The target was antibiotic biosynthesis monooxygenase from Alicyclobacillus.

Target sequence: MIIVHARVQCKPDKREALLSLVKGLIEATRTENGCLSYRFYEDTEVQNDFLFVEQWETKEHLDTHSKQPAFMKFQEQAPALITSLDIQSYEVHS

Starting binder sequence: QSEAELTEAEQEKLRAMAFKQAFEFWIAWVKGDDDAKEEHEEFMKEQKEKGINLPKIKISKQQ

Modelled complex:
């Protein structure tokens, strides 16, 4: 199982655009094979600070996810909306 | 030089391509390519040197 934490810093005036883009990404991603959990959180204390929290059955499922149209749309549009992205992954054996 | 001059439309396209490439390095690293983290860091440095205006992208994994 792969856990992914992707921390996103949003540009000050782009919050609504980011939320709209991510809503489409979440809806598509949750239907994908091997997606066990996929959520997007806003920090209640740090403005413009967001976190993707993801669980994938295998790294191959995560690889396939990175090639889907909804993820490719995120890759195309997100660079104009964000100042940083910090992706951490954890392999969990059970 | 004239090759380095970028319109905003060209910047947007190059940013999207570079962002996509950064995720490919991250996926390779997750899948066990131990060189992918260094390749990612070198790639990001190269994009900045080319004048591409990218978000900061960091990749990490924990075993």
């Amino acid at each position: 199982m792969i856990i992914v934490h992707a921390r996103v810093q949003c540009k000050p005036d782009k919050r609504e655009a980011l939320l709209s883009l991510v809503k489409g990404l979440i809806e598509a991603t949750r239907t994908e094979n091997g997606c066990l959990s996929y959520r997007f959180y806003e920090d209640t204390e740090v403005q413009n600070d967001f976190l993707f929290v993801e669980q994938w059955e295998t790294k191959e499922h995560l690889d396939t996810h990175s090639k889907q149209p909804a993820f490719m749309k995120f890759q195309e549009q997100a660079p104009a909306l964000i100042t940083s992205l910090d992706i951490q992954s954890y392999e969990v054996h059970s | 030089q004239s090759e380095a001059e970028l319109t905003e439309a060209e910047q947007e396209k190059l940013r999207a391509m570079a962002f996509k490439q950064a995720f490919e390095f991250w996926i390779a690293w997750v899948k066990g390519d131990d060189d992918a983290k260094e390749e990612h860091e070198e790639f990001m440095k190269e994009q900045k040197e080319k004048g591409i205006n990218l978000p900061k992208i960091k990749i990490s994994k924990q075993q």

All structures and binding outcomes below were computed, and none was measured experimentally.

## Trial 1

The replacements R15→K, S60→D and Q62→E were made together. The binder's helical R15 had rested on target P79, while strand residues S60 and Q62 had made backbone hydrogen bonds along target I87 and S89 and touched Q88 and Y90.

The variant was annotated as affinity-lowering in the prediction. The strand pairing survived, but K15 scarcely reached P79 and D60 lay near target D86. Repulsion between these carboxylates may have contributed, and the starting design remained the parent sequence.

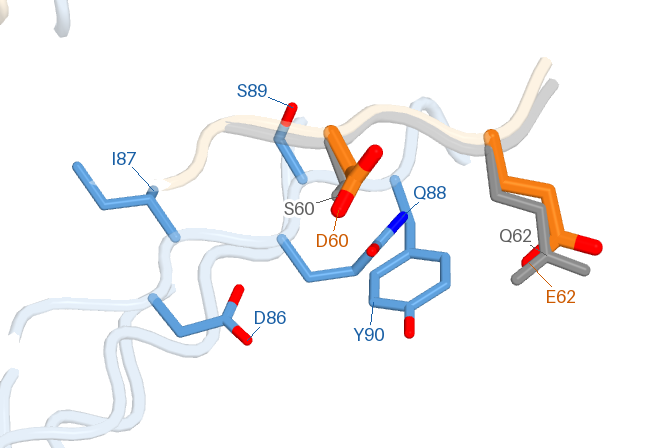
S60→D and Q62→E beside target D86 to Y90, with old side chains gray, new ones orange and target residues blue. Dashes in these pictures mark polar contacts in a single prediction; some don't hold up in repeat predictions, and the text doesn't count them.

## Trial 2

R15→H, I27→Y and P55→E altered three contact sites. In the binder, R15 had touched target P79, helical I27 had packed against L62, D63 and S66, and loop residue P55 had covered P79, I82 and T83.

Modeling suggested that the binder lost much of its affinity. No reliable bound arrangement emerged, so the contacts could not identify the responsible replacement.

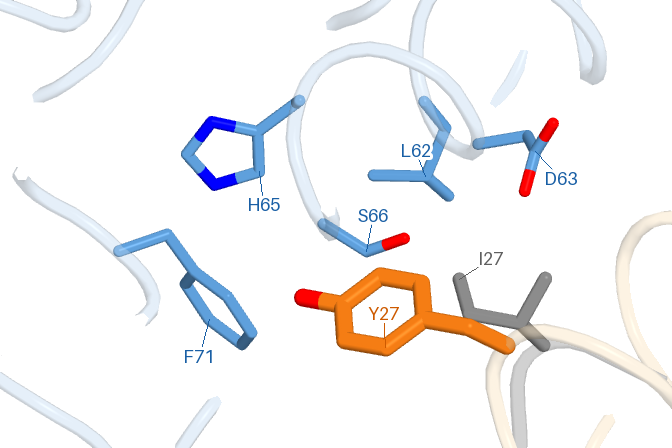
I27→Y with target L62, D63, S66 and F71.

## Trial 3

K58→L replaced a binder strand residue that had hydrogen-bonded to the backbone of target L85 and I87 and lain against D86.

The variant showed essentially unchanged predicted binding and was not carried forward. Leucine kept these contacts, although binder S60 slipped off Q88. Strand pairing uses main-chain atoms, which probably made the positive charge dispensable.

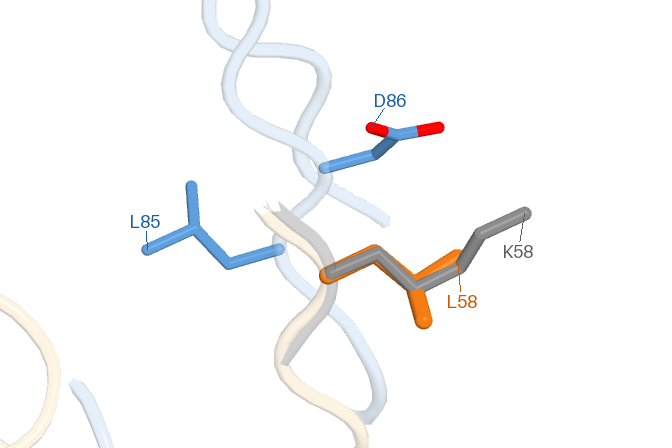
K58→L beside target L85 and D86.

## Trial 4

K31→M, K58→R and Q62→H were combined. The binder's helical K31 had formed a salt bridge with target D63, K58 had paired with L85 and I87, and Q62 had paired with S89 while touching Y90.

Set against the parent sequence, the variant's modeled binding was superior. M31 traded the salt bridge for packing across target K59, E60 and D63, and R58 kept the lysine's contacts. H62 added a hydrogen bond to Q88 and backbone pairing with E91, while binder I59 settled against I87. Broader packing and longer strand pairing were plausible causes, though neither was isolated. This variant became the parent sequence.

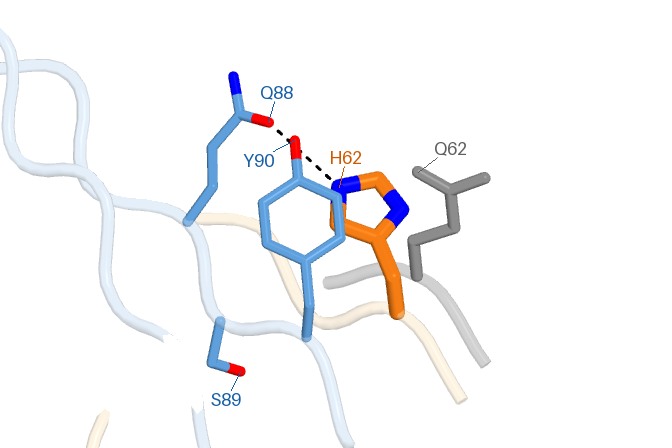
Q62→H beside target Q88, S89 and Y90.

## Trial 5

This trial combined A16→V, F19→M and I57→V. On the binder's helix, A16 had grazed target Q75, E76 and P79, and F19 had contacted Q75, A78, P79, I82 and L85. Strand residue I57 had only brushed L85.

The prediction classed the variant as affinity-lowering. V16 met E76 and V57 still brushed L85, but M19 retained only Q75 and P79. Losing the ring's broad nonpolar coverage may have outweighed a new salt bridge from binder K20 to target E76.

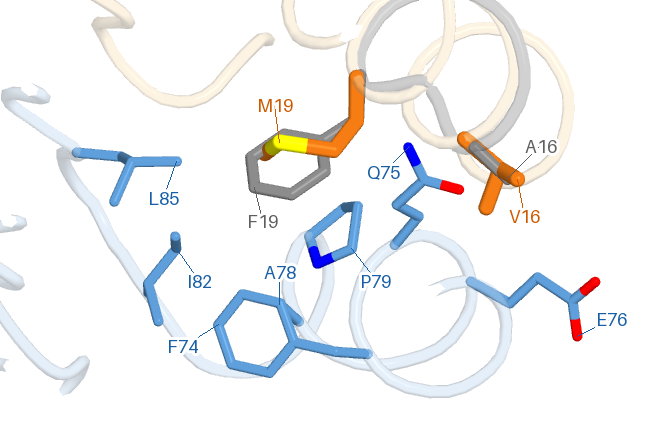
F19→M and A16→V near target Q75, E76, P79, I82 and L85.

## Trial 6

R15→Q removed the charge from the binder residue resting on target P79.

Modeling suggested that the binder retained its affinity, and the parent sequence was kept. Glutamine hardly reached P79, implying that this contact contributed little.

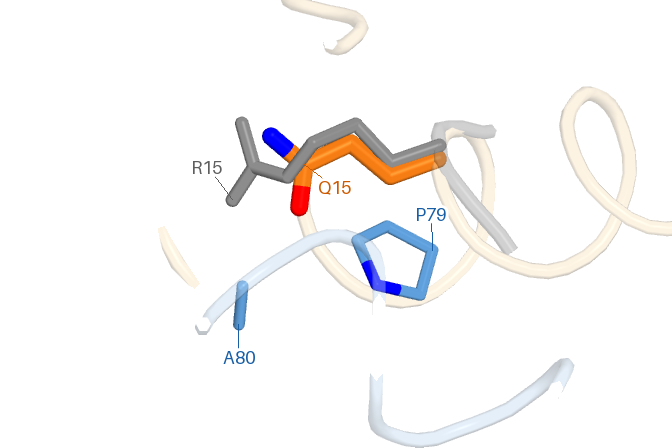
R15→Q near target P79 and A80.

## Trial 7

A16→L enlarged the binder residue that had lightly touched target Q75, E76 and P79.

The variant showed reduced binding in the model. Leucine packed against E76, and binder W26 and S60 gained hydrogen bonds to target S89. These gains did not explain the decline, though a larger nonpolar group may have been ill suited to the acidic neighbor.

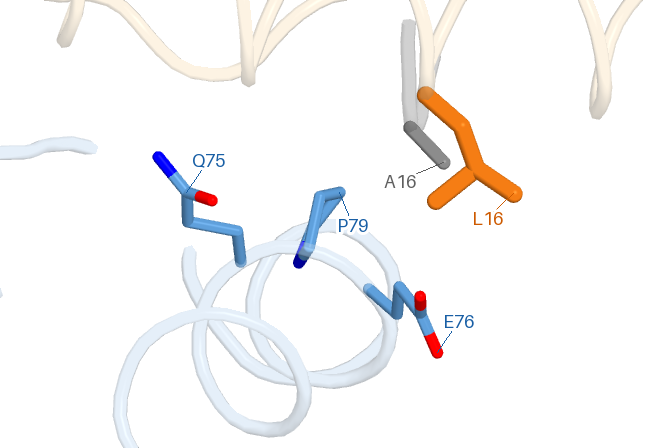
A16→L near target Q75, E76 and P79.

## Trial 8

K56→S shortened a binder strand residue that had paired with target T83 and L85 and touched S84.

Its computed binding was indistinguishable from that of the parent sequence, which was retained. Serine preserved all these contacts, suggesting that the backbone mattered more here than side-chain length or charge.

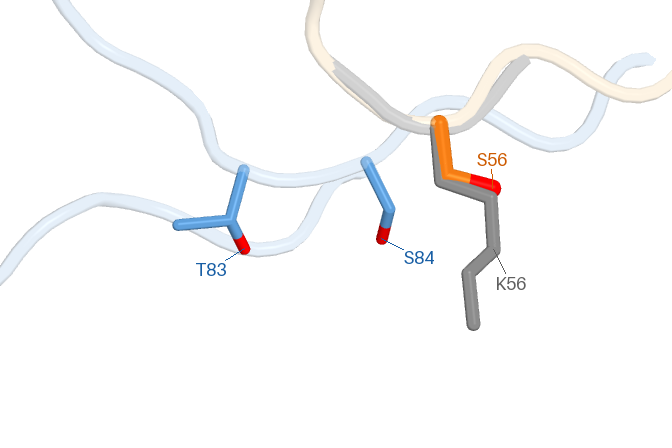
K56→S beside target T83 and S84.

## Trial 9

P55→F replaced the proline just before the binder's strand, which had packed against target P79, I82 and T83.

The variant was predicted to be strongly affinity-lowering. Phenylalanine touched the same residues, but binder K56 lost its backbone bond to T83 and I59 left I87. The compact, rigid proline had probably helped align the strand.

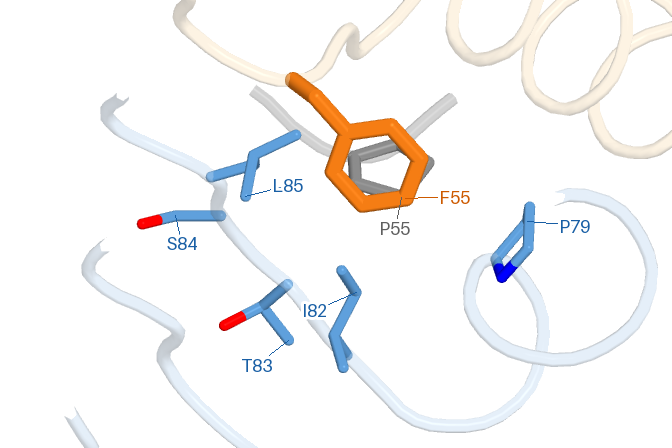
P55→F near target P79, I82 and T83.

## Trial 10

I59→K introduced a charge at the binder strand position that had packed against target I87.

Modeling indicated a large loss of affinity. Lysine made little contact with I87, and binder F23 and H62 lost their interactions with target L85 and Q88, respectively. A charged group likely fitted poorly in this hydrophobic cluster, where shedding water would be costly.

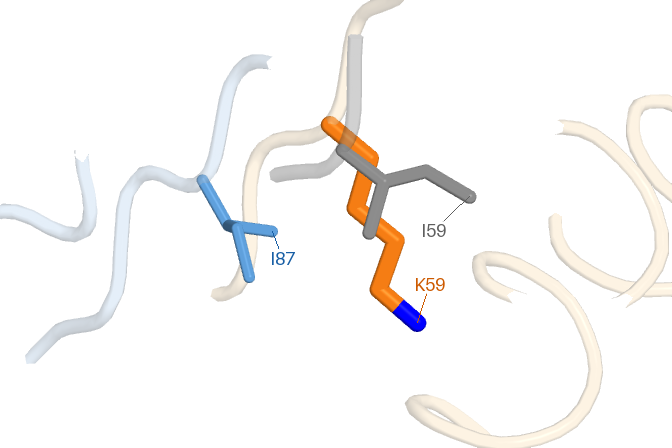
I59→K beside target I87.

## Trial 11

A16→L, P55→W and K56→T were introduced together. Binder A16 had grazed target Q75, E76 and P79, P55 had covered P79, I82 and T83, and K56 had paired with T83 and L85.

The variant showed greatly reduced predicted binding. L16 met P79, and W55 kept proline's contacts while hydrogen-bonding to the backbone of P79 and I82. However, T56 paired only with L85. As in trial 9, a bulky ring at 55 accompanied a frayed strand end, although A16→L had also been unfavorable alone.

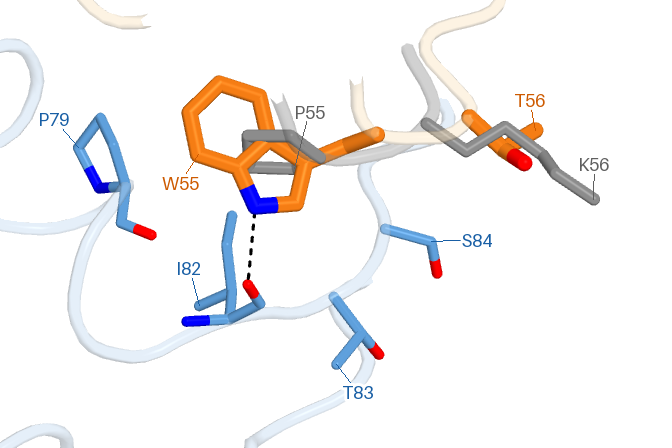
P55→W and K56→T near target P79, I82, T83 and S84.

## Trial 12

F19→Q put a polar amide in place of the binder ring spanning target Q75, A78, P79, I82 and L85.

Against the parent sequence, modeled binding was far inferior. Glutamine hydrogen-bonded to Q75 and touched P79 but no longer packed against A78, I82 or L85. One hydrogen bond apparently could not replace the burial of this nonpolar patch.

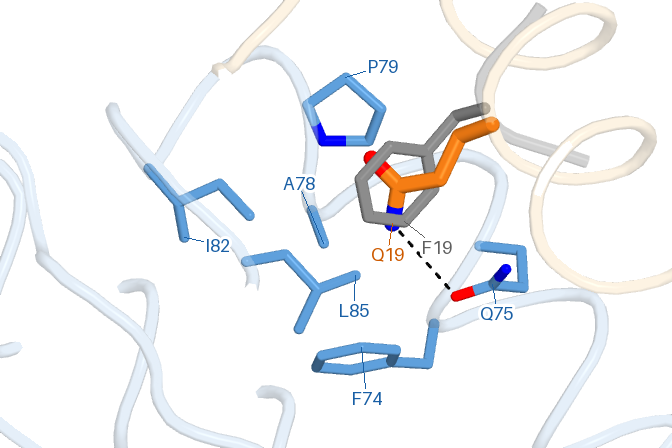
F19→Q near target Q75, A78, P79, I82 and L85.

## Trial 13

F19→I, K20→Y and R58→Y were combined. Binder F19 had covered the patch from target Q75 to L85, its helical neighbor K20 had touched Q75, and R58 had paired with L85 and I87 beside D86.

The variant was annotated as sharply affinity-lowering in the model. Y20 contacted Q75 and E76, and Y58 preserved the pairing, but I19 reached only P79 and I82, from which binder P55 withdrew. Reduced coverage at 19 was again a likely factor, though it was not isolated.

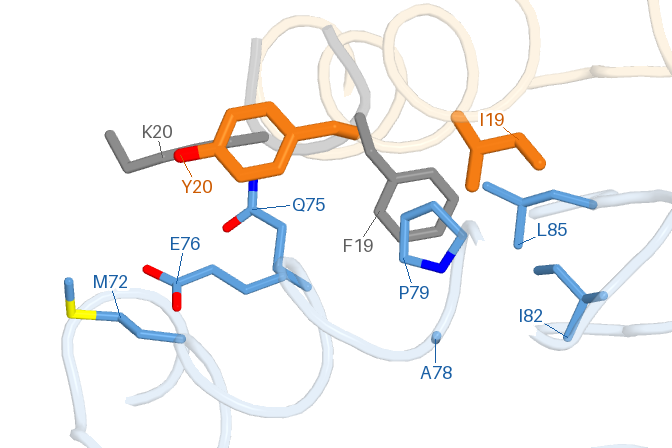
F19→I and K20→Y near target Q75, E76, P79 and I82.

## Trial 14

I57→A trimmed a binder strand residue that had only brushed target L85.

Modeling suggested that the binder lost affinity. Alanine still grazed L85, but binder F19, W26 and I59 lost their packing against target I82, S89 and I87, respectively. The larger side chain may have supported neighboring interface residues.

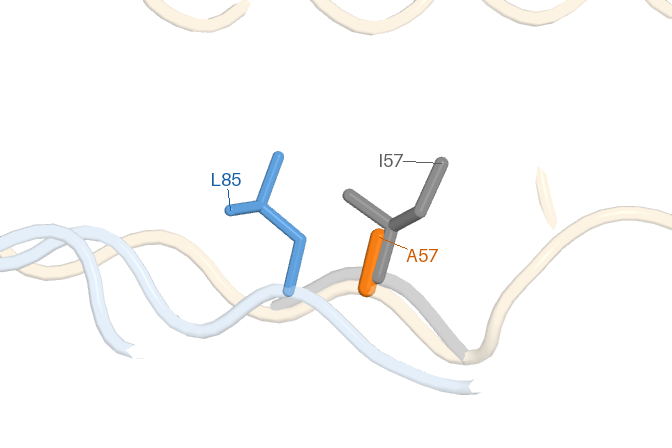
I57→A near target L85.

## Trial 15

I57→Q placed a polar side chain at the same binder position, where isoleucine had lightly touched target L85.

Predicted binding was about unchanged, and the parent sequence stayed. Glutamine packed against L85. Binder F19 and W26 again lost some contacts, but I59 stayed on I87. Together with the alanine result, this suggested that sufficient size mattered more than hydrophobicity at 57.

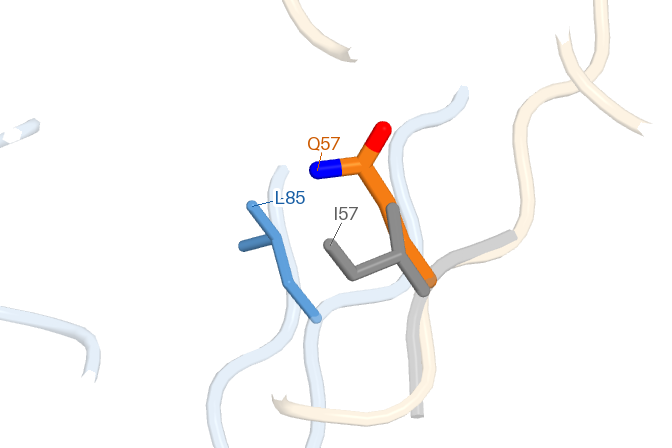
I57→Q near target L85.

## Trial 16

F23→L replaced a ring on the binder's helix that had packed against target F71, Q75, L85 and I87.

Compared with the parent sequence, the variant's computed binding was superior. Leucine kept only F71 and Q75, but binder F19 now reached target F74, and W26 exchanged packing on S89 for a hydrogen bond. The smaller side chain may have let its neighbors seat better, although that bond had also appeared in weaker variants. This design became the parent sequence.

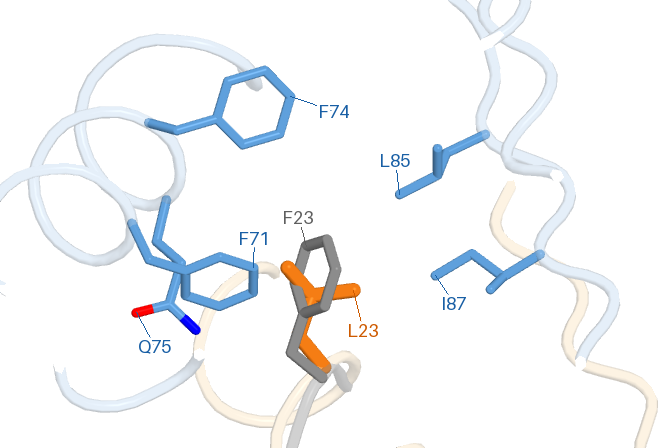
F23→L among target F71, F74, Q75, L85 and I87.

## Trial 17

W26→G, S60→I and H62→N were made together. The binder's helical W26 had packed against target V4, L62 and I87 and bonded to S89. S60 had paired with I87 and S89 and touched Q88, while H62 had bonded to Q88, S89 and E91.

The variant was predicted to be strongly affinity-lowering. G26 made no stable target contact, I60 kept only its backbone pairing, and N62 lost Q88 and E91. Removing the indole probably left a cavity, and glycine tends to destabilize helices, but the strand replacements could have shared the cost.

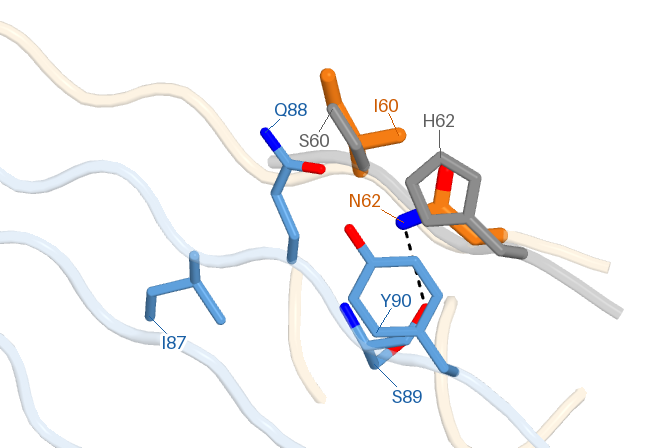
H62→N and S60→I along target I87 to Y90.

## Trial 18

R15→E, I27→N and K56→P were combined. Binder R15 had touched target P79 near the like-charged K11, I27 had packed against L62, D63 and S66, and K56 had paired with T83 and L85.

Modeling suggested a steep loss of affinity. E15 hardly touched P79, and N27 hydrogen-bonded to D63 but abandoned L62 and S66. P56, lacking a backbone amide hydrogen, no longer paired with T83. Lost packing and shortened pairing both plausibly contributed.

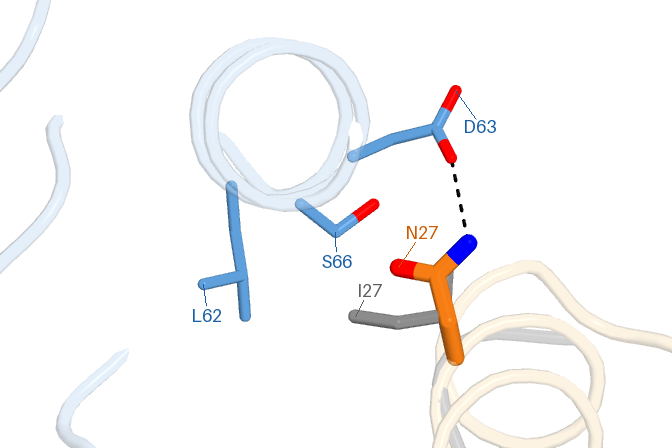
I27→N near target L62, D63 and S66.

## The final design and the target's preferences

The best design came from trial 16 and carried F23→L, K31→M, K58→R and Q62→H. Its interface was confidently modeled, and its predicted binding far exceeded that of the starting design.

Final binder sequence: QSEAELTEAEQEKLRAMAFKQALEFWIAWVMGDDDAKEEHEEFMKEQKEKGINLPKIRISKHQ

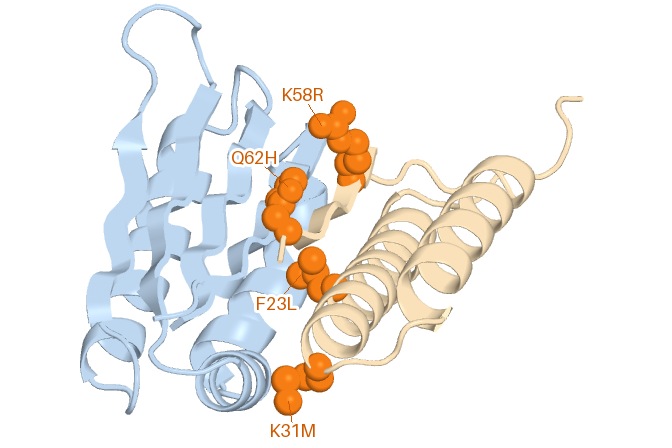
The final complex, with the target pale blue, the binder pale orange and side chains differing from the start as orange spheres.

The predictions favored a binder strand paired with target T83 to E91, beside a helix covering the adjacent nonpolar surface. On the helix, they favored phenylalanine at 19 over target A78, P79, I82 and L85, leucine at 23 against F71, and a small alanine at 16. W26 and I27, both near target L62, appeared worth keeping, although neither was replaced alone.

Along the strand, the predictions favored proline just ahead of it at 55, a side chain larger than alanine at 57, and isoleucine at 59 against target I87. M31 and H62 were favored as a set with R58, while positions 15, 56 and 58 tolerated uncharged replacements. The clearest features to avoid were bulk at 16 or 55, polarity at 19 and charge at 59. Less certainly, the models also disfavored an acid near target D86 and a proline interrupting the strand.